# Mutating a nanobody against a Panacea domain protein

The target was an antitoxin SocA-like Panacea domain-containing protein from Gammaproteobacteria.

Target sequence: MFSEEKATHMASYLLIRRGGRMSYMKLLKLLYLAEREALVKWGESMSGDKFVSMPHGPVMSSTYDLIQGGNDIWGRFITSEANYEVSLKGGILEDDLDELSLSETKILDRVFEGFGTMRRWEIVNYTHEHCKEWQDPDGSSFPIKTLDILLAKGVSNDTATALLQQGAEQTQLKLMKQILV

Starting nanobody, numbered sequentially: QVQLVESGGGSVQAGGSLRLSCAASGSISSFLALAWFRQAPGKGREGVAVIFRGAYYADAVKGRFTISQDNAKNTLYLQMNSLKPEDTAMYYCAAEKKGGTDPKGDSGGDLDYWGQGTQVTVSS

A model of the two together, with the target as the first chain:
């Protein structure tokens, strides 16, 4: 299930690391690469978003819509700017991002360390060449299966299937724990 | 290292056309992306069109503007048709080379090279 607040906190974290502002295309690629790592680690994404191939590379589908239209949750943290950029609202600190666990921020840090200084078109080019799950959609969008992401990362089919089932079971157990007193 | 020089700006009545040119001092075919930006008085700089494997356009100009390049002449073009008063702006050519790093803190500055701009004025 997609969590708007989790996605917003992930994006805000990367914006803090970048100095408060970046191209939304670059933000989407950093988030996608971070979700790619989460799938390998836990068998599920951090935000619960769906993934799609777009002409400029893979994106998180619901997060892309938030950047385009916003909502009350996104808008408390992030402002749309001219020139296809987004910025973090003033006064927001890392400690305000309480939807993120230490393990999640470690993934975001690793992705930012590896890719955070690439320019917007350089990171798009990287995803075209290295994210084998991406398929050029000829001007539209095309869904990306999480199994294909794991296979592209070099995980065997049997291991990827088991990992995705484990991730789904962990999510179900987490929801049951939230209901119990 | 690489210089970009815009030309072809000027004044035109609404509904008219202009063709902007951007001459590069080096090989244009080696860039990852080639783009046109614009900035109206009192507003932020905004992207208009970009070539990255294909051509992409801001919603405000789709169907009216065409970006293209001529690698033999090292020139980027913007054909602007059906011009409106809201298209009035300083127009900039910009390019990104492979391997560039992101400039810190500049909202419009993550492309490597920028021209000086050419003014386009559209009267009603």
């Amino acid at each position: 299930m997609f969590s708007e607040e989790k996605a917003t906190h992930m994006a805000s974290y990367l914006l803090i690391r970048r100095g408060g502002r970046m191209s939304y295309m670059k933000l989407l690629k950093l988030l996608y690469l971070a979700e790619r790592e989460a799938l390998v680690k836990w068998g599920e994404s951090m935000s619960g978003d769906k993934f799609v191939s777009m002409p400029h590379g893979p994106v998180m589908s619901s997060t892309y819509d938030l950047i385009q239209g916003g909502n009350d949750i996104w808008g408390r943290f992030i402002t749309s700017e001219a020139n296809y950029e987004v910025s973090l609202k003033g006064g927001i600190l890392e400690d305000d991002l309480d939807e993120l666990s230490l393990s999640e921020t470690k993934i975001l840090d690793r992705v930012f360390e590896g890719f955070g200084t690439m320019r917007r078109w350089e990171i798009v080019n990287y995803t075209h060449e290295h994210c084998k799950e991406w398929q050029d959609p000829d001007g539209s969008s095309f869904p990306i299966k999480t199994l294909d992401i794991l296979l592209a990362k070099g995980v065997s089919n049997d291991t990827a299937t088991a990992l995705l089932q484990q991730g789904a079971e962990q999510t179900q157990l987490k929801l049951m724990k939230q209901i119990l007193v | 290292q690489v210089q970009l020089v815009e030309s072809g700006g000027g004044s035109v009545q609404a509904g008219g056309s202009l063709r902007l040119s951007c001459a590069a001092s080096g090989s244009i075919s080696s860039f990852l992306a080639l783009a046109w930006f614009r900035q109206a008085p009192g507003k932020g700089r905004e992207g208009v069109a970009v070539i990255f494997r294909g051509a992409y356009y801001a919603d405000a100009v789709k169907g009216r503007f065409t970006i293209s390049q001529d690698n033999a002449k090292n020139t980027l073009y913007l054909q602007m048709n059906s011009l409106k008063p809201e298209d009035t702006a300083m127009y900039y050519c910009a390019a990104e080379k492979k391997g560039g790093t992101d400039p810190k803190g500049d909202s419009g500055g993550d492309l490597d090279y920028w021209g000086q701009g050419t003014q386009v004025t559209v009267s009603s």

All structures and binding outcomes here were computed rather than measured.

## Leu32Ile/Val50Thr

Predicted binding improved with Leu32Ile/Val50Thr, which became the reference. The starting nanobody had no reliable placement on the target. Now Ile32 in CDR1 lay against the target's helical residues Trp121, Glu122 and Asn125, and Thr50 in CDR2 also met Trp121. Both are compact, branched side chains that can sit against an indole ring, but this trial could not separate their contributions.

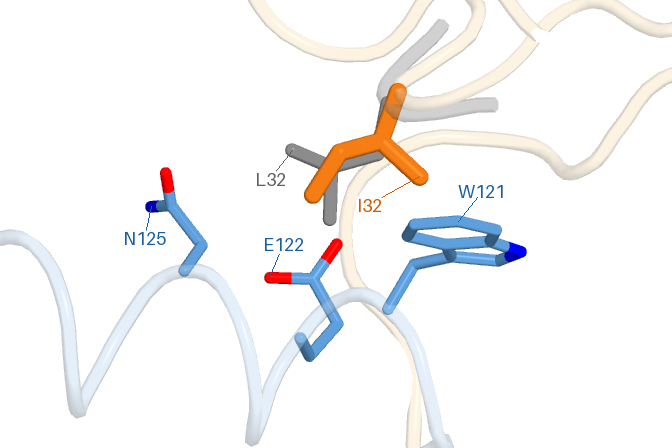
Leu32Ile near the target's Trp121, Glu122 and Asn125, with the old side chain gray, the new one orange and target residues blue. Throughout, dashed lines are the polar contacts of just the one model drawn; the text follows the consensus of the predictions, so the two can differ.

## Thr50Ser/Gly105Leu

After Thr50Ser/Gly105Leu, computed binding fell sharply and the pose became uncertain. Serine removed a methyl group from the residue touching the target's Trp121, while leucine added bulk in CDR3 where glycine had grazed the target's Arg18. Either could have been responsible.

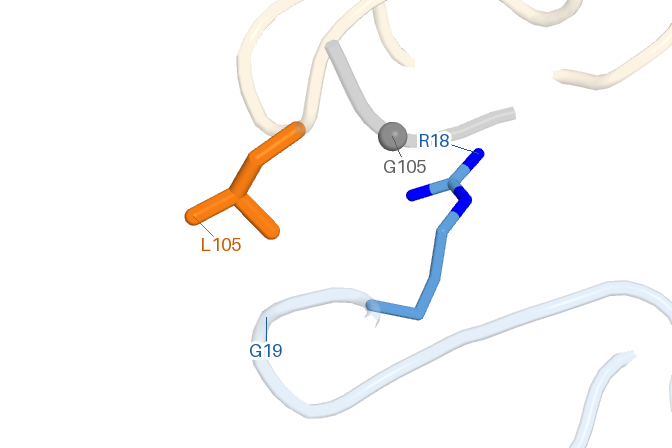
Gly105Leu with the target's Arg18 and Gly19.

## Arg53Lys

Arg53Lys was a predicted improvement and was carried forward. In CDR2, arginine had hydrogen-bonded to the target's Asn125, rested against His128 and formed a salt bridge with Glu129. Lysine gave up that bridge but hydrogen-bonded to both Asn125 and His128, so its smaller tip may fit better here. CDR3 contacts shifted too: Gly105 gained a backbone bond to the target's Arg18, while Glu96 lost its salt bridge to the target's Arg120.

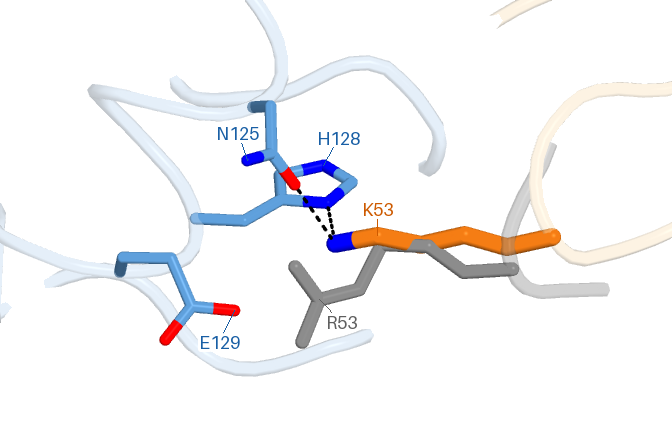
Arg53Lys with the target's Asn125, His128 and Glu129.

## Ile32Leu

The Ile32Leu variant was expected to bind about as well as the reference, which kept isoleucine. Leucine covered the same target residues, Trp121, Glu122 and Asn125. This tolerance hints that Thr50 mattered more in the first trial, although the background had since changed.

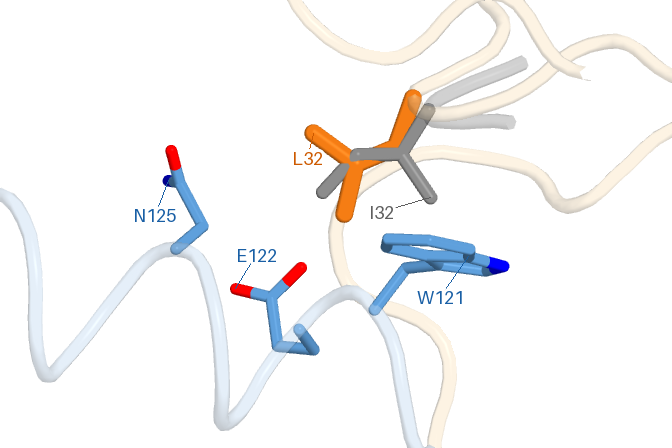
Ile32Leu with the target's Trp121, Glu122 and Asn125.

## Ile32Gly/Gly105Asp

Modelling suggested that Ile32Gly/Gly105Asp greatly weakened binding, leaving no dependable pose. Glycine removed the side chain lying against the target's Trp121, and aspartate may have disturbed the backbone bond from position 105 to the target's Arg18. The two effects could not be told apart.

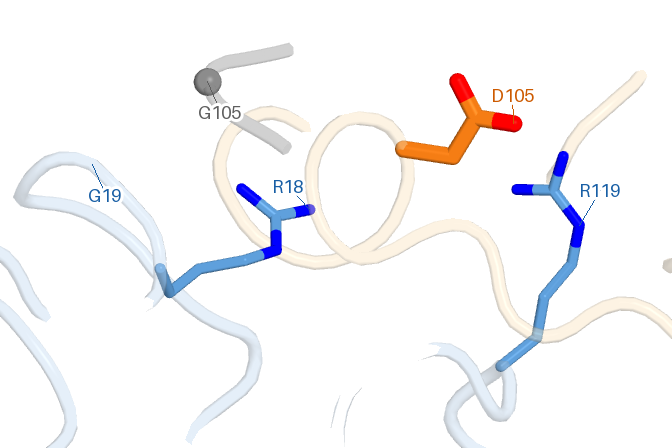
Gly105Asp laid onto the earlier design's pose, with the target's Arg18, Gly19 and Arg119.

## Pro103Ser

Predicted binding rose with Pro103Ser, making it the new reference. This CDR3 proline had only brushed the target's Arg18, whereas serine made a backbone hydrogen bond to it. The binder's Glu96 also regained its salt bridge to Arg120, and its Thr101 settled against the target's Thr117. Removing the rigid ring may have let the loop lie more favorably.

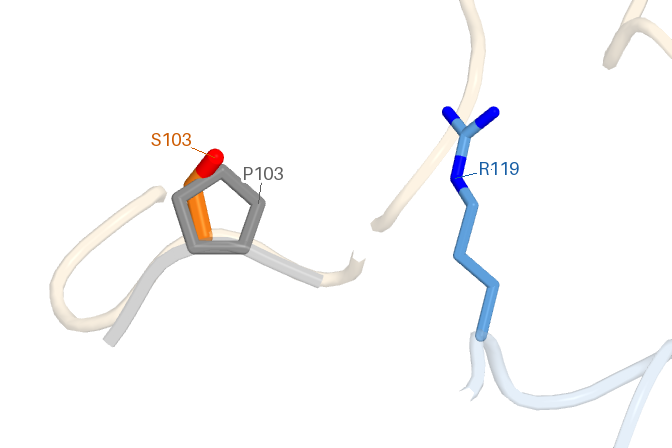
Pro103Ser with the target's Arg119.

## Gly105Ile

Computed binding declined after Gly105Ile, so glycine stayed. Both residues made only glancing contact with the target's Arg18. Further along CDR3, Asp110 lost a backbone bond to the target's Arg119 and Gly109 gained one to Arg120. A bulky residue may have reshaped the loop without adding useful packing.

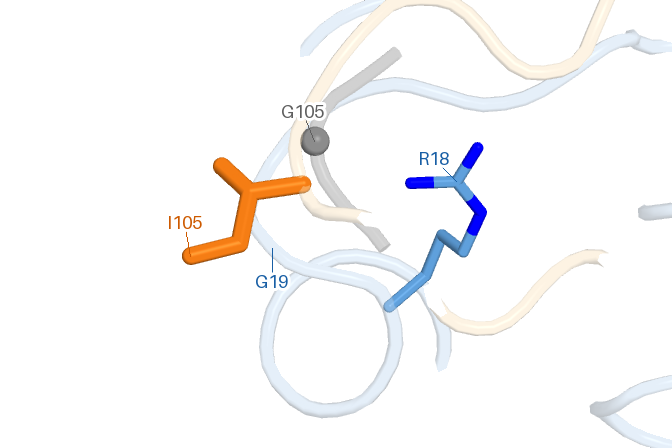
Gly105Ile with the target's Arg18 and Gly19.

## Asp110Glu

Asp110Glu was neither a predicted gain nor a loss, and was not kept. In CDR3, aspartate had formed a salt bridge with the target's Arg119 and hydrogen-bonded to the backbone of Arg120. The longer glutamate kept that hydrogen bond and moved its salt bridge to Arg120. Adjacent arginines apparently offered a partner for either length of acid.

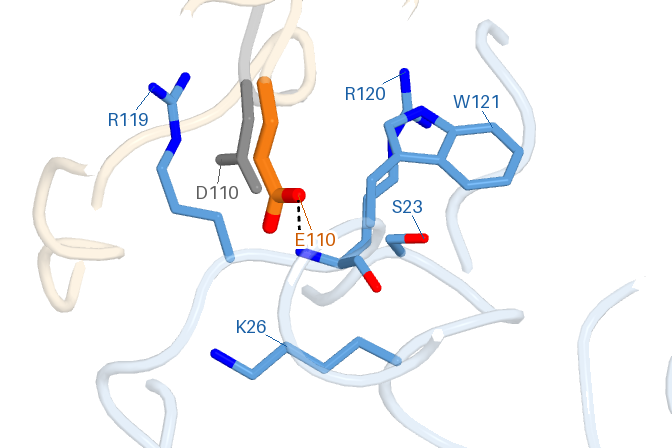
Asp110Glu with the target's Ser23, Lys26, Arg119, Arg120 and Trp121.

## Phe52Arg

The Phe52Arg variant was predicted to be a much weaker binder and was set aside. The CDR2 phenylalanine had nestled among the target's His56, Trp121, Val124 and Asn125. With arginine, the nanobody could not be placed with confidence. A flexible, charged side chain was probably a poor substitute for a flat ring on this partly hydrophobic patch.

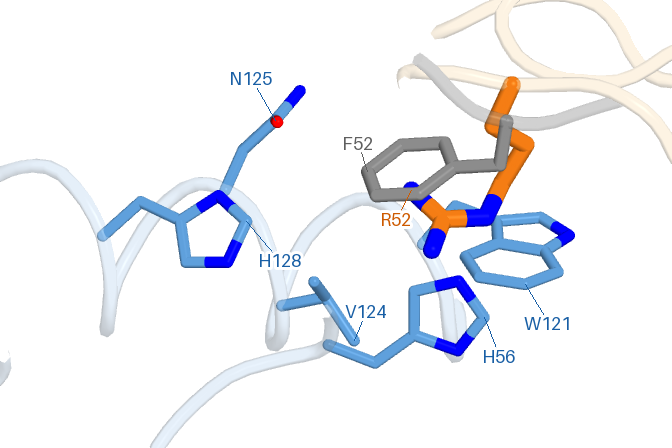
Phe52Arg laid onto the earlier design's pose, with the target's His56, Trp121, Val124, Asn125 and His128.

## Ser103Gly

Modelling indicated that Ser103Gly weakened binding, so serine remained. The backbone bond to the target's Arg18 faded to a light touch, and the binder's Glu96 lost its salt bridge to Arg120. Since proline had also fared worse, the loop may prefer something between proline's rigidity and glycine's freedom.

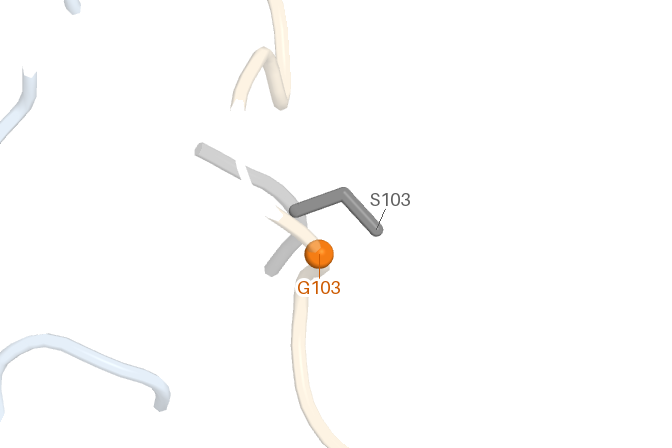
Ser103Gly, with no target residue close enough to be drawn.

## Tyr56Asp/Lys98Arg

Predicted binding improved with Tyr56Asp/Lys98Arg, and both mutations joined the reference. In CDR2, tyrosine had leaned on the target's Pro55 and His56 and hydrogen-bonded to the histidine, while aspartate kept only the packing against His56. In CDR3, arginine skimmed the target's Glu122 just as lysine had. These contacts did not explain the gain, and neither mutation was tested alone.

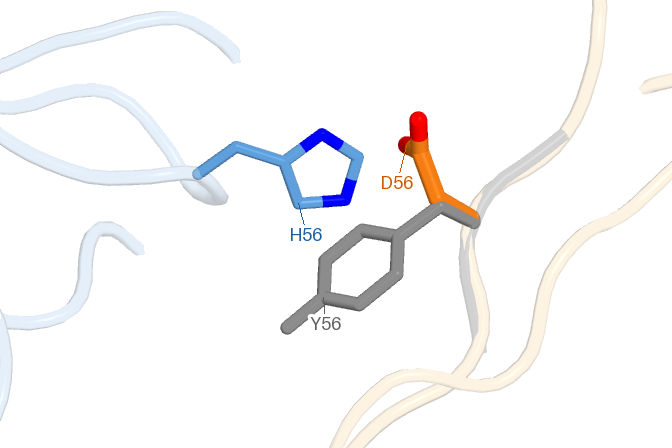
Tyr56Asp with the target's His56, the old binder laid onto the new pose.

## Asp112Tyr

After Asp112Tyr, computed binding dropped steeply and no convincing pose remained. This CDR3 aspartate had formed a salt bridge with Arg119, in a target loop. A large, neutral tyrosine cannot reproduce that charge pairing, which probably contributed to the loss.

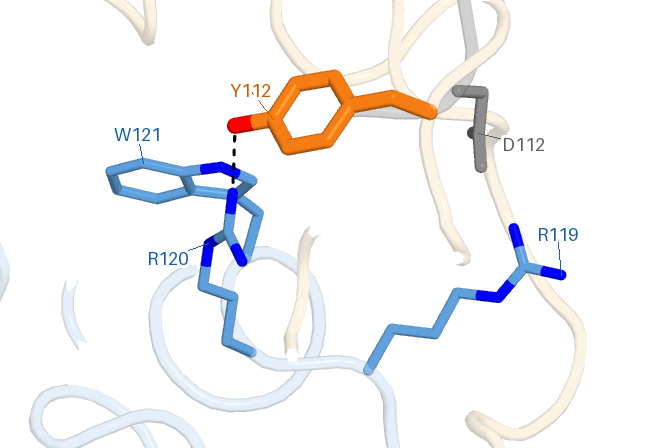
Asp112Tyr with the target's Arg119, Arg120 and Trp121.

## Glu96Asp

Glu96Asp was a predicted step backward from the reference. Glutamate had reached from CDR3 to form salt bridges with the target's Arg119 and Arg120 while lying against Trp121. Aspartate retained only the Trp121 contact. It carried the same charge but, one methylene shorter, apparently could not reach the arginines.

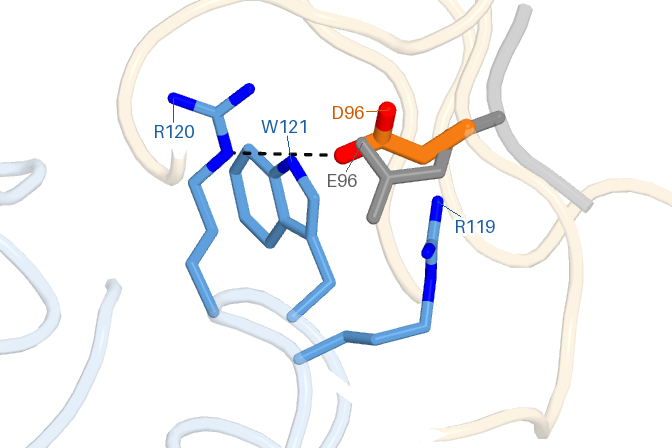
Glu96Asp with the target's Arg119, Arg120 and Trp121.

## Gly108Ile

The Gly108Ile variant was expected to bind more strongly and became the reference. This CDR3 glycine had made a backbone hydrogen bond to the target's Glu85, whereas isoleucine only grazed Asn83 and Glu85. The binder's Asp102 gained packing against the target's Thr117, but other CDR3 bonds to Arg119 and Arg120 disappeared. The contacts offered no clear explanation, though isoleucine may have steadied a glycine-rich loop.

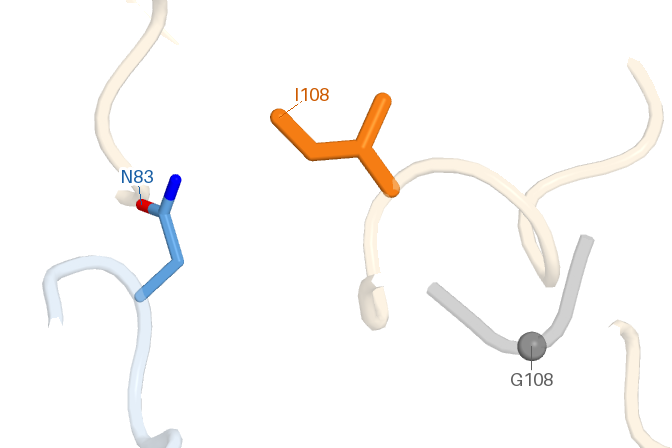
Gly108Ile with the target's Asn83, the old binder laid onto the new pose.

## Phe52Ser/Lys97His

Modelling suggested that Phe52Ser/Lys97His severely weakened binding, with the pose no longer trustworthy. Serine removed the ring covering the target's Trp121, Val124 and Asn125, while Lys97 in CDR3 had been only marginally in contact with the target's Arg119 and Glu122. Given the Phe52Arg result, losing the ring was the likelier cause, but it was not isolated here.

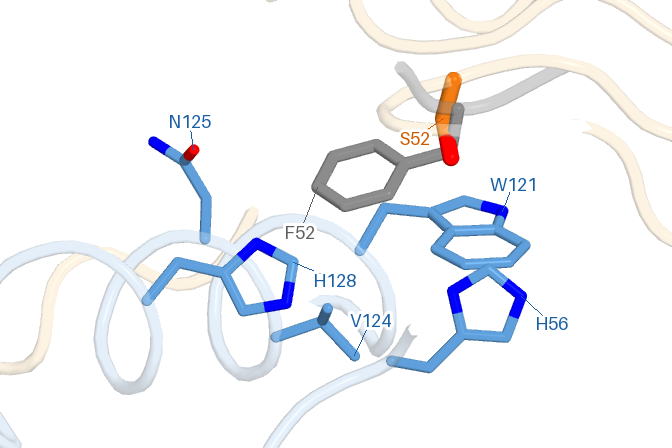
Phe52Ser laid onto the earlier design's pose, with the target's His56, Trp121, Val124, Asn125 and His128.

## Asp112Glu

Predicted binding worsened greatly with Asp112Glu. The salt bridge to the target's Arg119 dwindled to a faint contact, and although the binder's Glu96 picked up a bridge to that arginine, it did not compensate. Together with the tyrosine result, this suggested that position 112 needed aspartate's short reach as well as its charge.

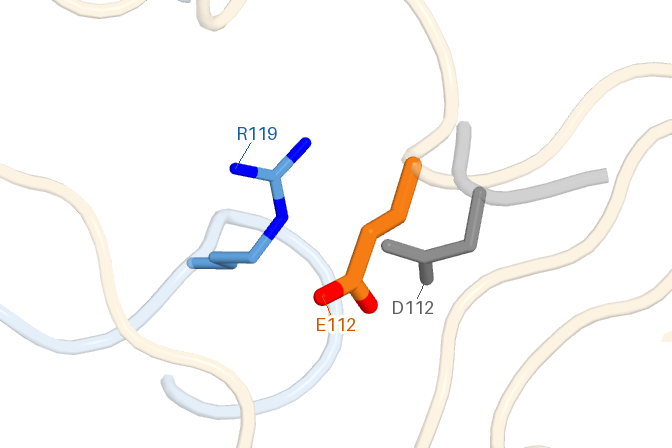
Asp112Glu with the target's Arg119.

## Glu96Leu/Gly105Asp

After Glu96Leu/Gly105Asp, computed binding was far lower and the nanobody had no well-defined placement. Leucine removed the charge paired with the target's Arg120, and aspartate replaced a glycine whose backbone had bonded to the target's Arg18. Single mutations at both positions had already been unfavorable, so either could have contributed.

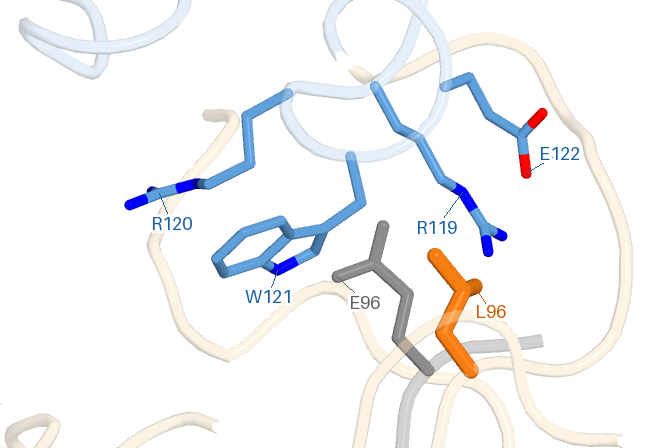
Glu96Leu with the target's Arg119, Arg120, Trp121 and Glu122.

## What this target wants from a binder

The best design carried Leu32Ile/Val50Thr/Arg53Lys/Tyr56Asp/Lys98Arg/Pro103Ser/Gly108Ile. It had a confidently modelled interface and far better predicted binding than the starting nanobody.

Final sequence: QVQLVESGGGSVQAGGSLRLSCAASGSISSFIALAWFRQAPGKGREGVATIFKGADYADAVKGRFTISQDNAKNTLYLQMNSLKPEDTAMYYCAAEKRGGTDSKGDSIGDLDYWGQGTQVTVSS

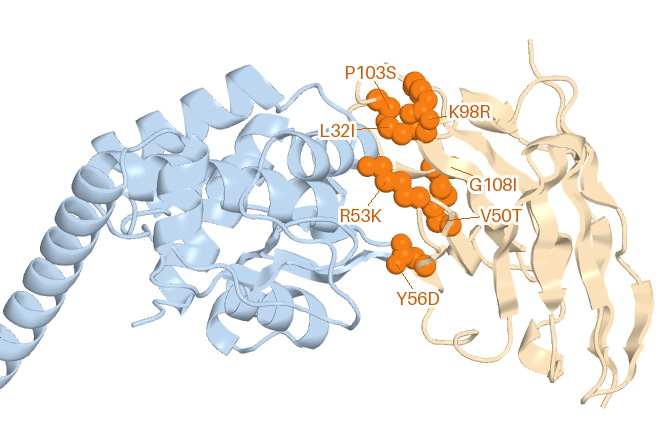
The final complex, with the target pale blue, the binder pale orange and side chains that differ from the start as orange spheres.

The predictions favor close packing around the target's Trp121, supplied by the binder's Ile32, Ala33, Thr50 and Phe52. Position 32 accepted isoleucine or leucine, while position 52 did best with its aromatic ring. Beside this patch, lysine was preferred to arginine at 53, where it hydrogen-bonded to the target's Asn125 and His128.

They also favor CDR3 acids of the right length facing the target's Arg119 and Arg120: glutamate at 96, aspartate at 112 and either at 110. The binder's Asp102 paired with the target's Arg18 and Lys26, though it was never varied. For the loop's shape, the preferred residues were serine at 103, glycine at 105 and isoleucine at 108.

The changes to avoid, by these predictions, are replacing Phe52 with a polar residue, adding bulk at 105, and altering the acids at 96 or 112, even when the charge is preserved.